Reshaping a minibinder for a bacterial DUF309 protein

The target is a bacterial DUF309 domain-containing protein, or possibly one domain of it: MTKNKTEEDYLLDGIDLFNSRKFYAAHDSWEYLWTEYPLKDSLFIQGLIQLSVAYFHITNLNLTGSKNLFNKSLPKLKKFPSSHRNINVEEIIILAEKSLNKVIDIDKVNQFDWSLVPQIKLKK

The starting design is a 77-residue minibinder: MNKRYAKFFSEEEMEQVDKIVEKAFELAKERGLEPTNENIEDALYEVMKQEGVPVKSMSVPAIDAIVDEIIEELERQ

The predicted pose of the binder on its target:
Amino acid sequence: MTKNKTEEDYLLDGIDLFNSRKFYAAHDSWEYLWTEYPLKDSLFIQGLIQLSVAYFHITNLNLTGSKNLFNKSLPKLKKFPSSHRNINVEEIIILAEKSLNKVIDIDKVNQFDWSLVPQIKLKK
Amino acid sequence: MNKRYAKFFSEEEMEQVDKIVEKAFELAKERGLEPTNENIEDALYEVMKQEGVPVKSMSVPAIDAIVDEIIEELERQ
């Protein structure tokens, strides 16, 4: 059993879940990180959680909720350098902004372009 | 307030949470804050600090529900 998963393990598990489009589960992993670990960059983790919830809202037919969560997430992520925790934050921001613009422009969830969802990539 | 944030807290927690929410609402009014996500989130965190409640003791969805409730109440004024 993995009762002793590290801070990094919860981060990476959330990334894998997000990249698999399991947005609710990704938020759960990062939420555990948020609540249980001493974080110097808690704002970044909060931003990731909100990002995953924004995409979850799209899958849950809730465009209004999605817009709200993108608007909470993006300002937080933008406070961090283009590479943070070895994550390509700049790419995430670019695609999240495009996702938000699409969500604003459409009336129905089936009009959303799922290619706009970032794949969270690790940088060196 | 409709207290949509209540679903995130036990009955035992609700008295303290309601106090925090009311104080954050009043702080925002006193300072004339525009009801933006950032302004209200900052006010909430300040009140939580004043009350000795760590921000991380609340889940992010719970924080978001509280912020949304305060914004909606301010917009009704």

The binder presents its third and fourth helices and the loop between them. That loop lies against the target's Trp34, while binder Val60 nestles among nearby helical residues. Binder Glu41 and Asp68 form salt bridges with the target's Lys76 and Lys72, respectively. Every structure and binding effect here is a computational prediction, not a measurement.

1. What does Lys56Tyr/Asp68Ser do to predicted binding? The effect is strongly negative. Binder Lys56 hydrogen-bonds to the backbone of target Tyr37, while Asp68 engages target Asn68 and Lys72. Serine cannot keep that salt bridge, but the mutant has no reliable pose, and either substitution could be responsible.

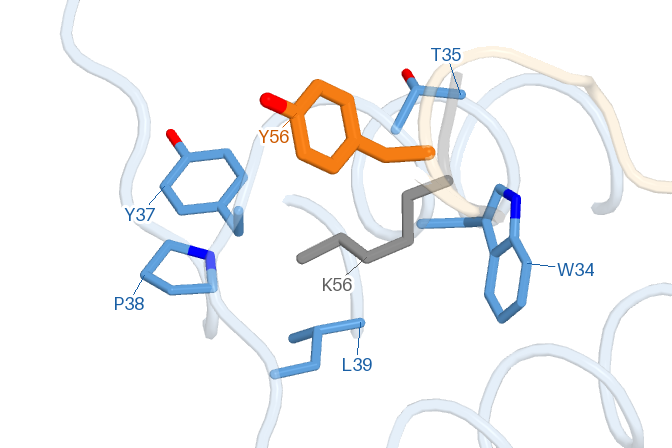
Lys56Tyr, overlaid on the earlier pose near target Trp34 and Tyr37, with the old side chain gray, the new one orange and target residues blue. Each close-up shows one of several predicted models, with close polar atoms joined by dashes; only those that persist from model to model count as bonds in the text.

2. Does Lys56Leu/Val60Leu damage predicted binding? It does, badly. Binder Val60 normally fits against target Glu31, Trp34, Gln46, Ile49 and Gln50. Leucine may crowd that pocket, and at position 56 it cannot offer lysine's hydrogen bond. No dependable pose emerges to test either idea.

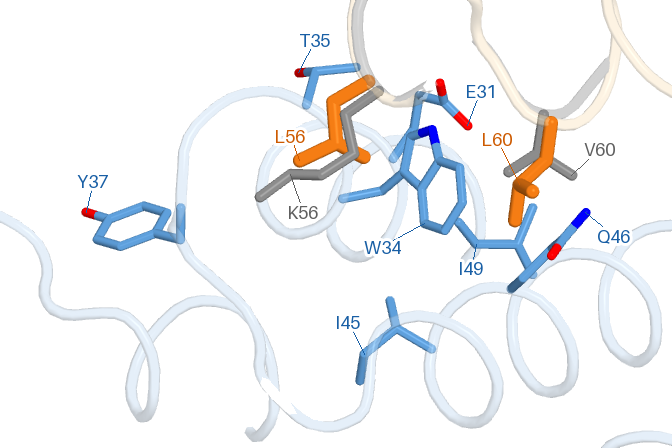
Val60Leu and Lys56Leu, overlaid on the earlier pose beside target Glu31, Trp34, Tyr37 and Ile49.

3. Does Arg31Lys/Asn37Asp send predicted binding up, down or leave it flat? Flat. Binder position 31 has no lasting target contact either way. Position 37 still rests against target Lys72, trading a hydrogen bond for a salt bridge, apparently an even exchange. The starting design remains the running best.

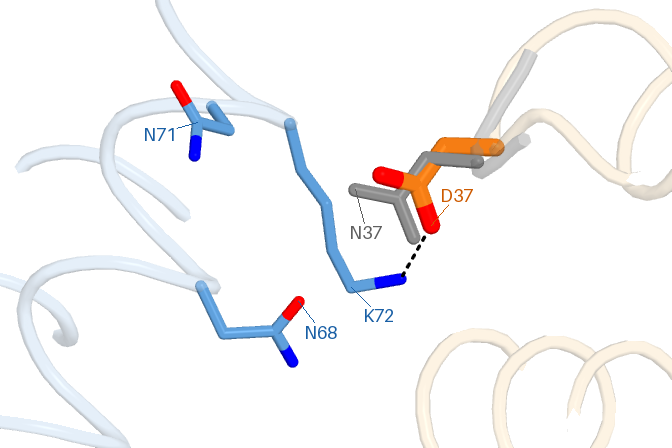
Asn37Asp beside target Asn68, Asn71 and Lys72.

4. Is Gln16Leu/Lys49Glu a predicted upgrade or downgrade? An upgrade, and both substitutions enter the running best. They sit in the binder's second and third helices, and neither position steadily touches the target before or after. The contacts do not explain the gain.

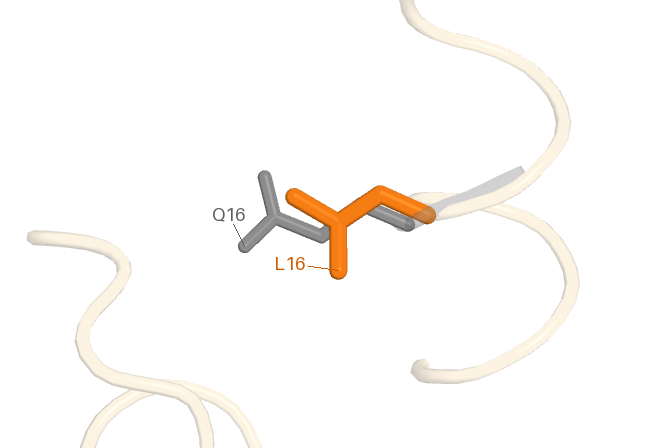
Gln16Leu, with no target residue near enough to draw.

5. Is modelled binding worse or better with Lys56Ile? Much worse, with no trustworthy pose. In the running best, binder Lys56 lies against target Trp34 as well as bonding to the Tyr37 backbone. This lone substitution suggests that a short, branched hydrocarbon cannot replace lysine's reach and polar tip.

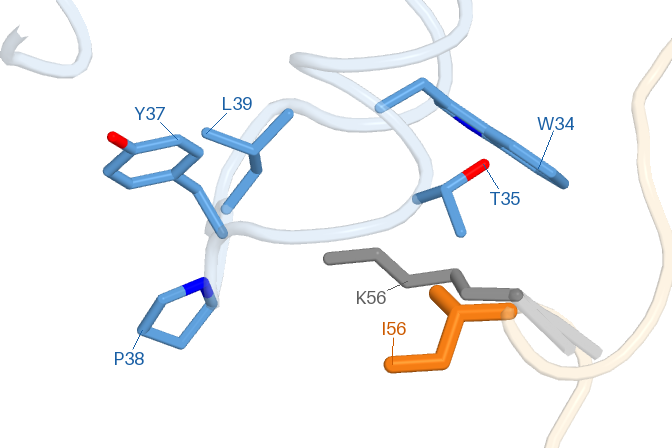
Lys56Ile near target Trp34, Tyr37 and Pro38.

6. True or false: Lys56Arg/Asp68His weakens predicted binding? True, and by a lot. Arginine keeps the loop's positive charge but has a broader tip for approaching target Tyr37. Histidine removes the negative charge facing target Lys72. The mutant's placement is uncertain, and the two effects cannot be separated.

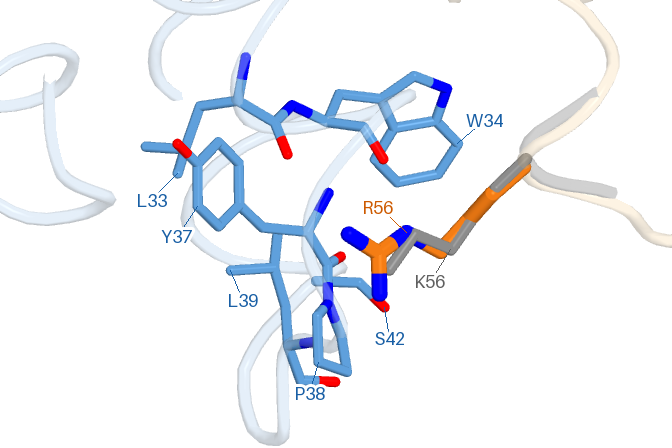
Lys56Arg, overlaid on the earlier pose near target Trp34, Tyr37 and Leu39.

7. What is the predicted effect of Pro61Glu on binding? Strongly positive, making this the new running best. Proline, early in the binder's fourth helix, only grazes target His27 and Glu31. Glutamate hydrogen-bonds to target Tyr24 and His27, and its backbone, now carrying the NH that proline lacks, bonds to Glu31. These gains seem to outweigh the like charge near Glu31 and the loss of binder Ser59's packing against it.

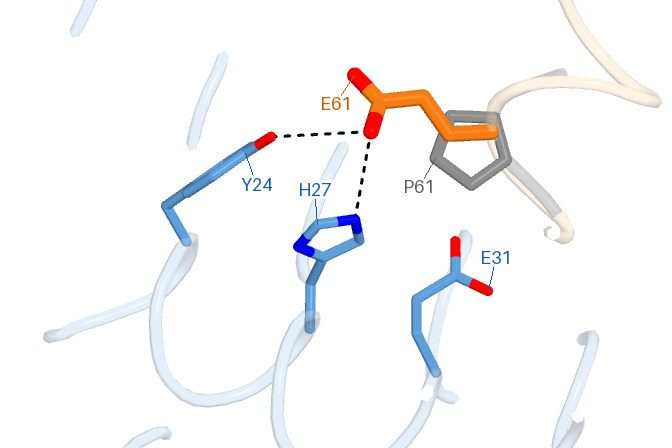
Pro61Glu beside target Tyr24, His27 and Glu31.

8. Does Asn2Leu harm computed binding? It doesn't; binding holds about steady. Neither side chain makes a lasting target contact from this loop at the binder's N-terminus, which probably explains the indifference. The substitution is not kept.

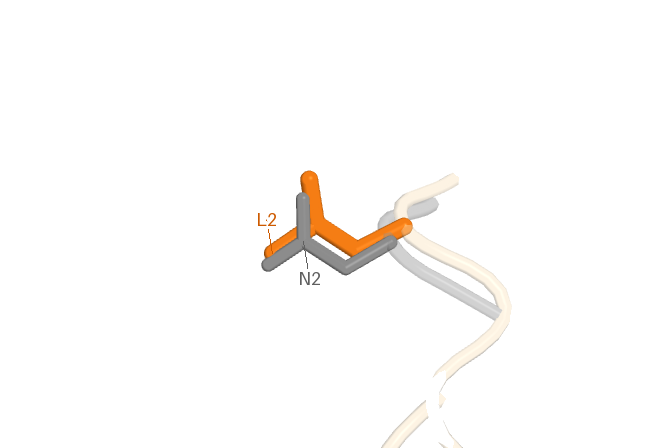
Asn2Leu, with no target residue close enough to show.

9. Up, down or flat: where does Lys56Trp take predicted binding? Down. The binder's new tryptophan still presses against target Trp34, but the hydrogen bond to the target's Tyr37 backbone disappears. As with isoleucine, a nonpolar surface seems to cover only part of lysine's job.

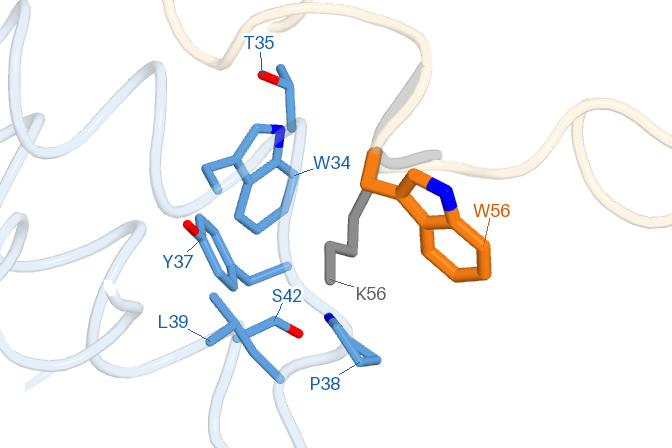
Lys56Trp beside target Trp34, Tyr37 and Leu39.

10. For modelled binding, is Glu38Leu/Val55Met an upgrade or a downgrade? A downgrade. Leucine in the binder's third helix gains packing against target Lys76, where glutamate had no steady contact, and methionine meets target Trp34 as valine did. The contacts leave the decline unexplained, though removing an acid near a lysine could contribute.

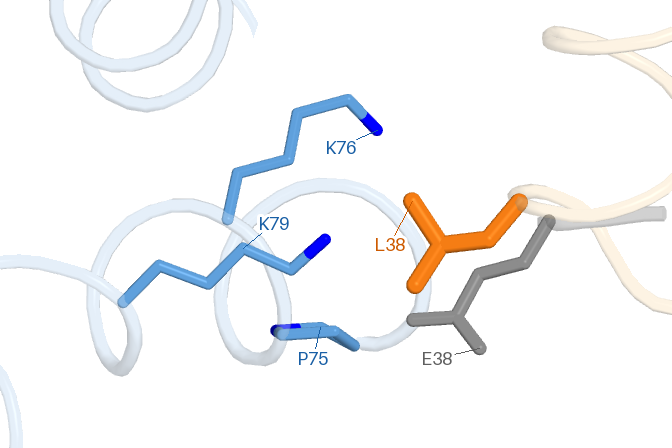
Glu38Leu near target Pro75, Lys76 and Lys79.

11. Is predicted binding worse or better with Asn37Leu/Val60Leu? Far worse, and the binder finds no convincing pose. Leucine at 37 cannot reproduce asparagine's hydrogen bond to target Lys72. Both mutants carrying Leu60 fare very poorly, consistent with a tight pocket beside target Trp34, but neither tests it alone.

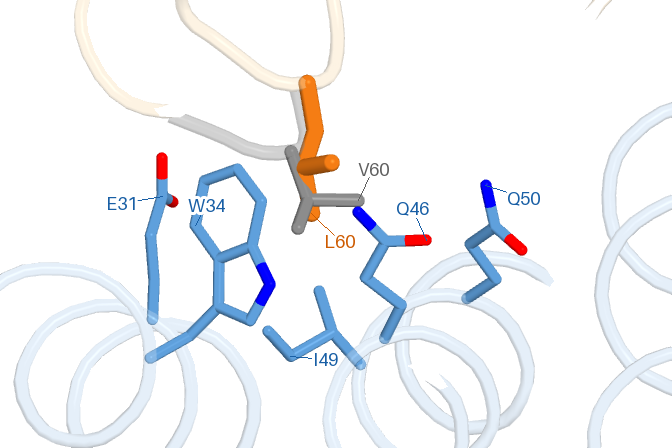
Val60Leu among target Glu31, Trp34, Gln46, Ile49 and Gln50.

12. True or false: Tyr45Phe/Glu61Ser makes a weaker predicted binder? False, it becomes stronger, and both substitutions join the running best. Binder Ser61 gives up target Tyr24 but keeps the His27 and backbone Glu31 hydrogen bonds, and its hydroxyl now bonds to Glu31 too. Phenylalanine, in the third helix, loses tyrosine's hydrogen bond to target Gln46 and only brushes it. Relief of the repulsion with Glu31 is a plausible reason for the gain, although the credit belongs to the pair.

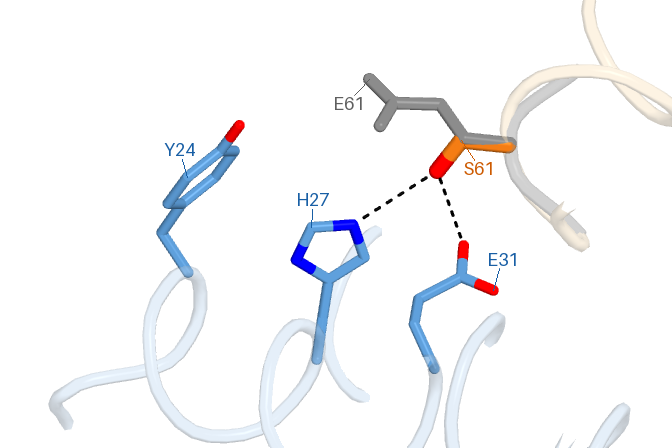
Glu61Ser beside target Tyr24, His27 and Glu31.

13. How does Met58Ile/Asp64Leu affect predicted binding? Very negatively, leaving no reliable pose. Binder Met58 bonds to target Trp34 through its backbone, which a branched side chain might distort. Asp64, in the fourth helix, hydrogen-bonds to target Gln50 and rests against it and Lys72, polar surroundings that probably suit leucine poorly.

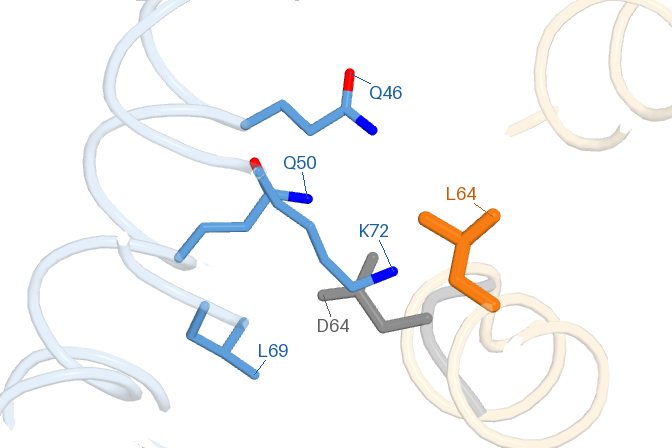
Asp64Leu, overlaid on the earlier pose near target Gln50, Leu69 and Lys72.

14. Does Glu41Tyr hurt modelled binding? It does, severely, and the pose becomes uncertain. Binder Glu41 links target Gln46, by a hydrogen bond, and Lys76, by a salt bridge. A bulky, neutral ring probably cannot serve both partners, and here no second substitution shares the blame.

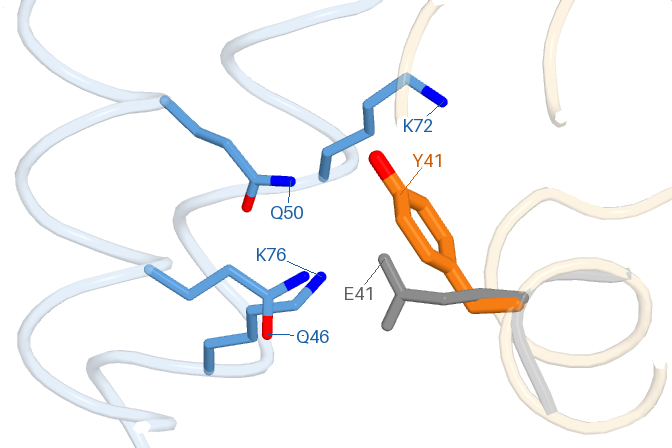
Glu41Tyr, overlaid on the earlier pose near target Gln46, Lys72 and Lys76.

15. With Glu41Lys/Val60Ala, is predicted binding up, down or flat? Sharply down. Lysine puts a positive charge where the binder pairs with target Lys76, while alanine would fill less of the pocket by target Trp34 and Ile49. Either could explain why no credible pose emerges.

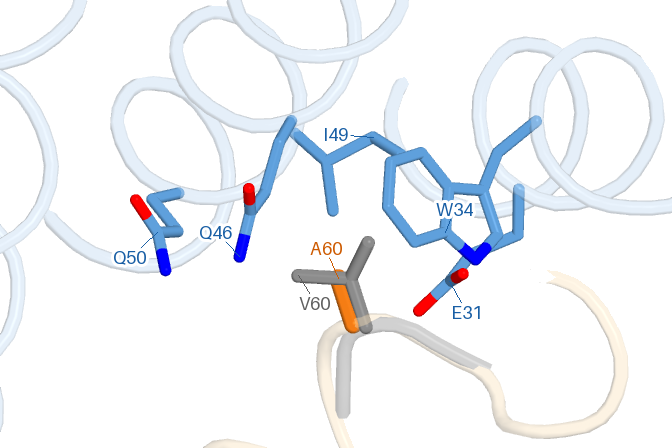
Val60Ala, overlaid on the earlier pose among target Trp34, Gln46, Ile49 and Gln50.

16. Does Val55Leu/Asp64Ser upgrade or downgrade computed binding? It is a large downgrade. Leucine keeps valine's contact with target Trp34, but neighboring binder Lys56 loses its own. Serine still touches target Lys72 yet neither bonds to nor packs against Gln50. Both the loop and the helix lose contacts, so the cost may be shared.

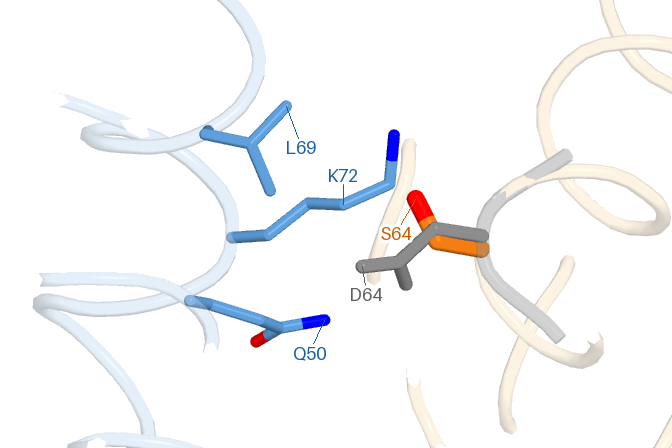
Asp64Ser beside target Gln50, Leu69 and Lys72.

17. Is expected binding worse or better with Glu41Asp/Val55Pro? Worse. The shorter aspartate keeps the salt bridge to target Lys76 but loses Gln46, and proline scarcely reaches target Trp34. Binder Ser61 also loses its bond to target His27. A new salt bridge from binder Glu38 to target Lys79 apparently does not compensate.

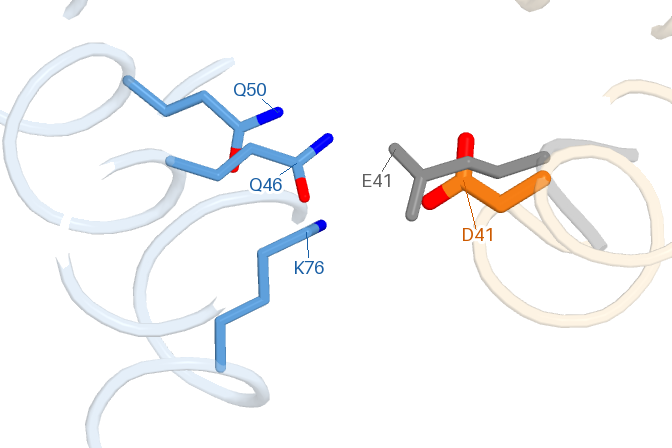
Glu41Asp near target Gln46, Gln50 and Lys76.

18. True or false: Glu41Asp/Ser59Ala lowers predicted binding? True, greatly, with no dependable pose. Aspartate again shortens the binder's reach toward target Gln46. Binder Ser59 only skims target Glu31 and Trp34, so its contacts do not explain the steeper fall, though its hydroxyl might help shape the loop.

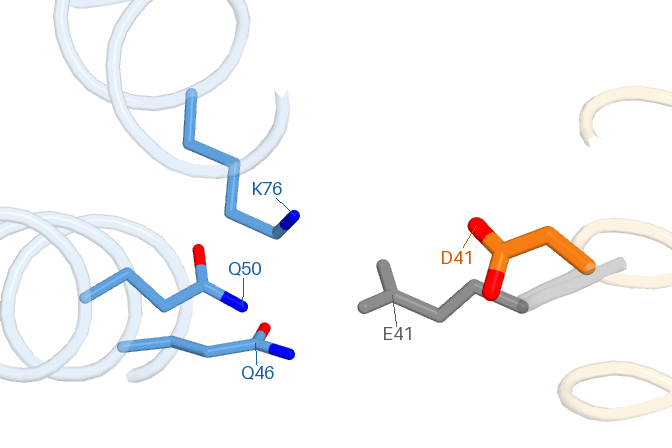
Glu41Asp, overlaid on the earlier pose near target Gln46, Gln50 and Lys76.

The best design overall is mutant 12, which carries Gln16Leu/Tyr45Phe/Lys49Glu/Pro61Ser relative to the start. It is predicted to bind far better, with a confidently modelled interface: MNKRYAKFFSEEEMELVDKIVEKAFELAKERGLEPTNENIEDALFEVMEQEGVPVKSMSVSAIDAIVDEIIEELERQ

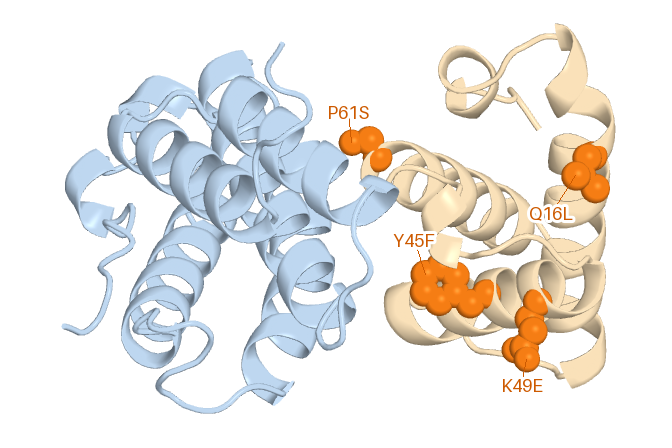
The final complex, with the target pale blue, the binder pale orange and side chains that differ from the start as orange spheres.

So what does this target want from a binder? The predictions favor a small hydrogen-bonding residue at binder position 61, with a free backbone NH, facing target His27 and Glu31. They favor lysine at 56, which both lies against target Trp34 and bonds to the backbone nearby. At 41 they favor glutamate, charged and long enough to join target Gln46 and Lys76.

Evidence from paired substitutions is less direct, but it supports keeping binder Val60 in its pocket, Val55 and Met58 by target Trp34, and Asp64 and Asp68 along the polar patch of target Gln50, Asn68 and Lys72. Position 37 appears to accept asparagine or aspartate, and 45 can do without its hydroxyl. The predictions argue against proline at 61, replacing Lys56, resizing Val60, and removing or shortening the acids that face the target's lysines.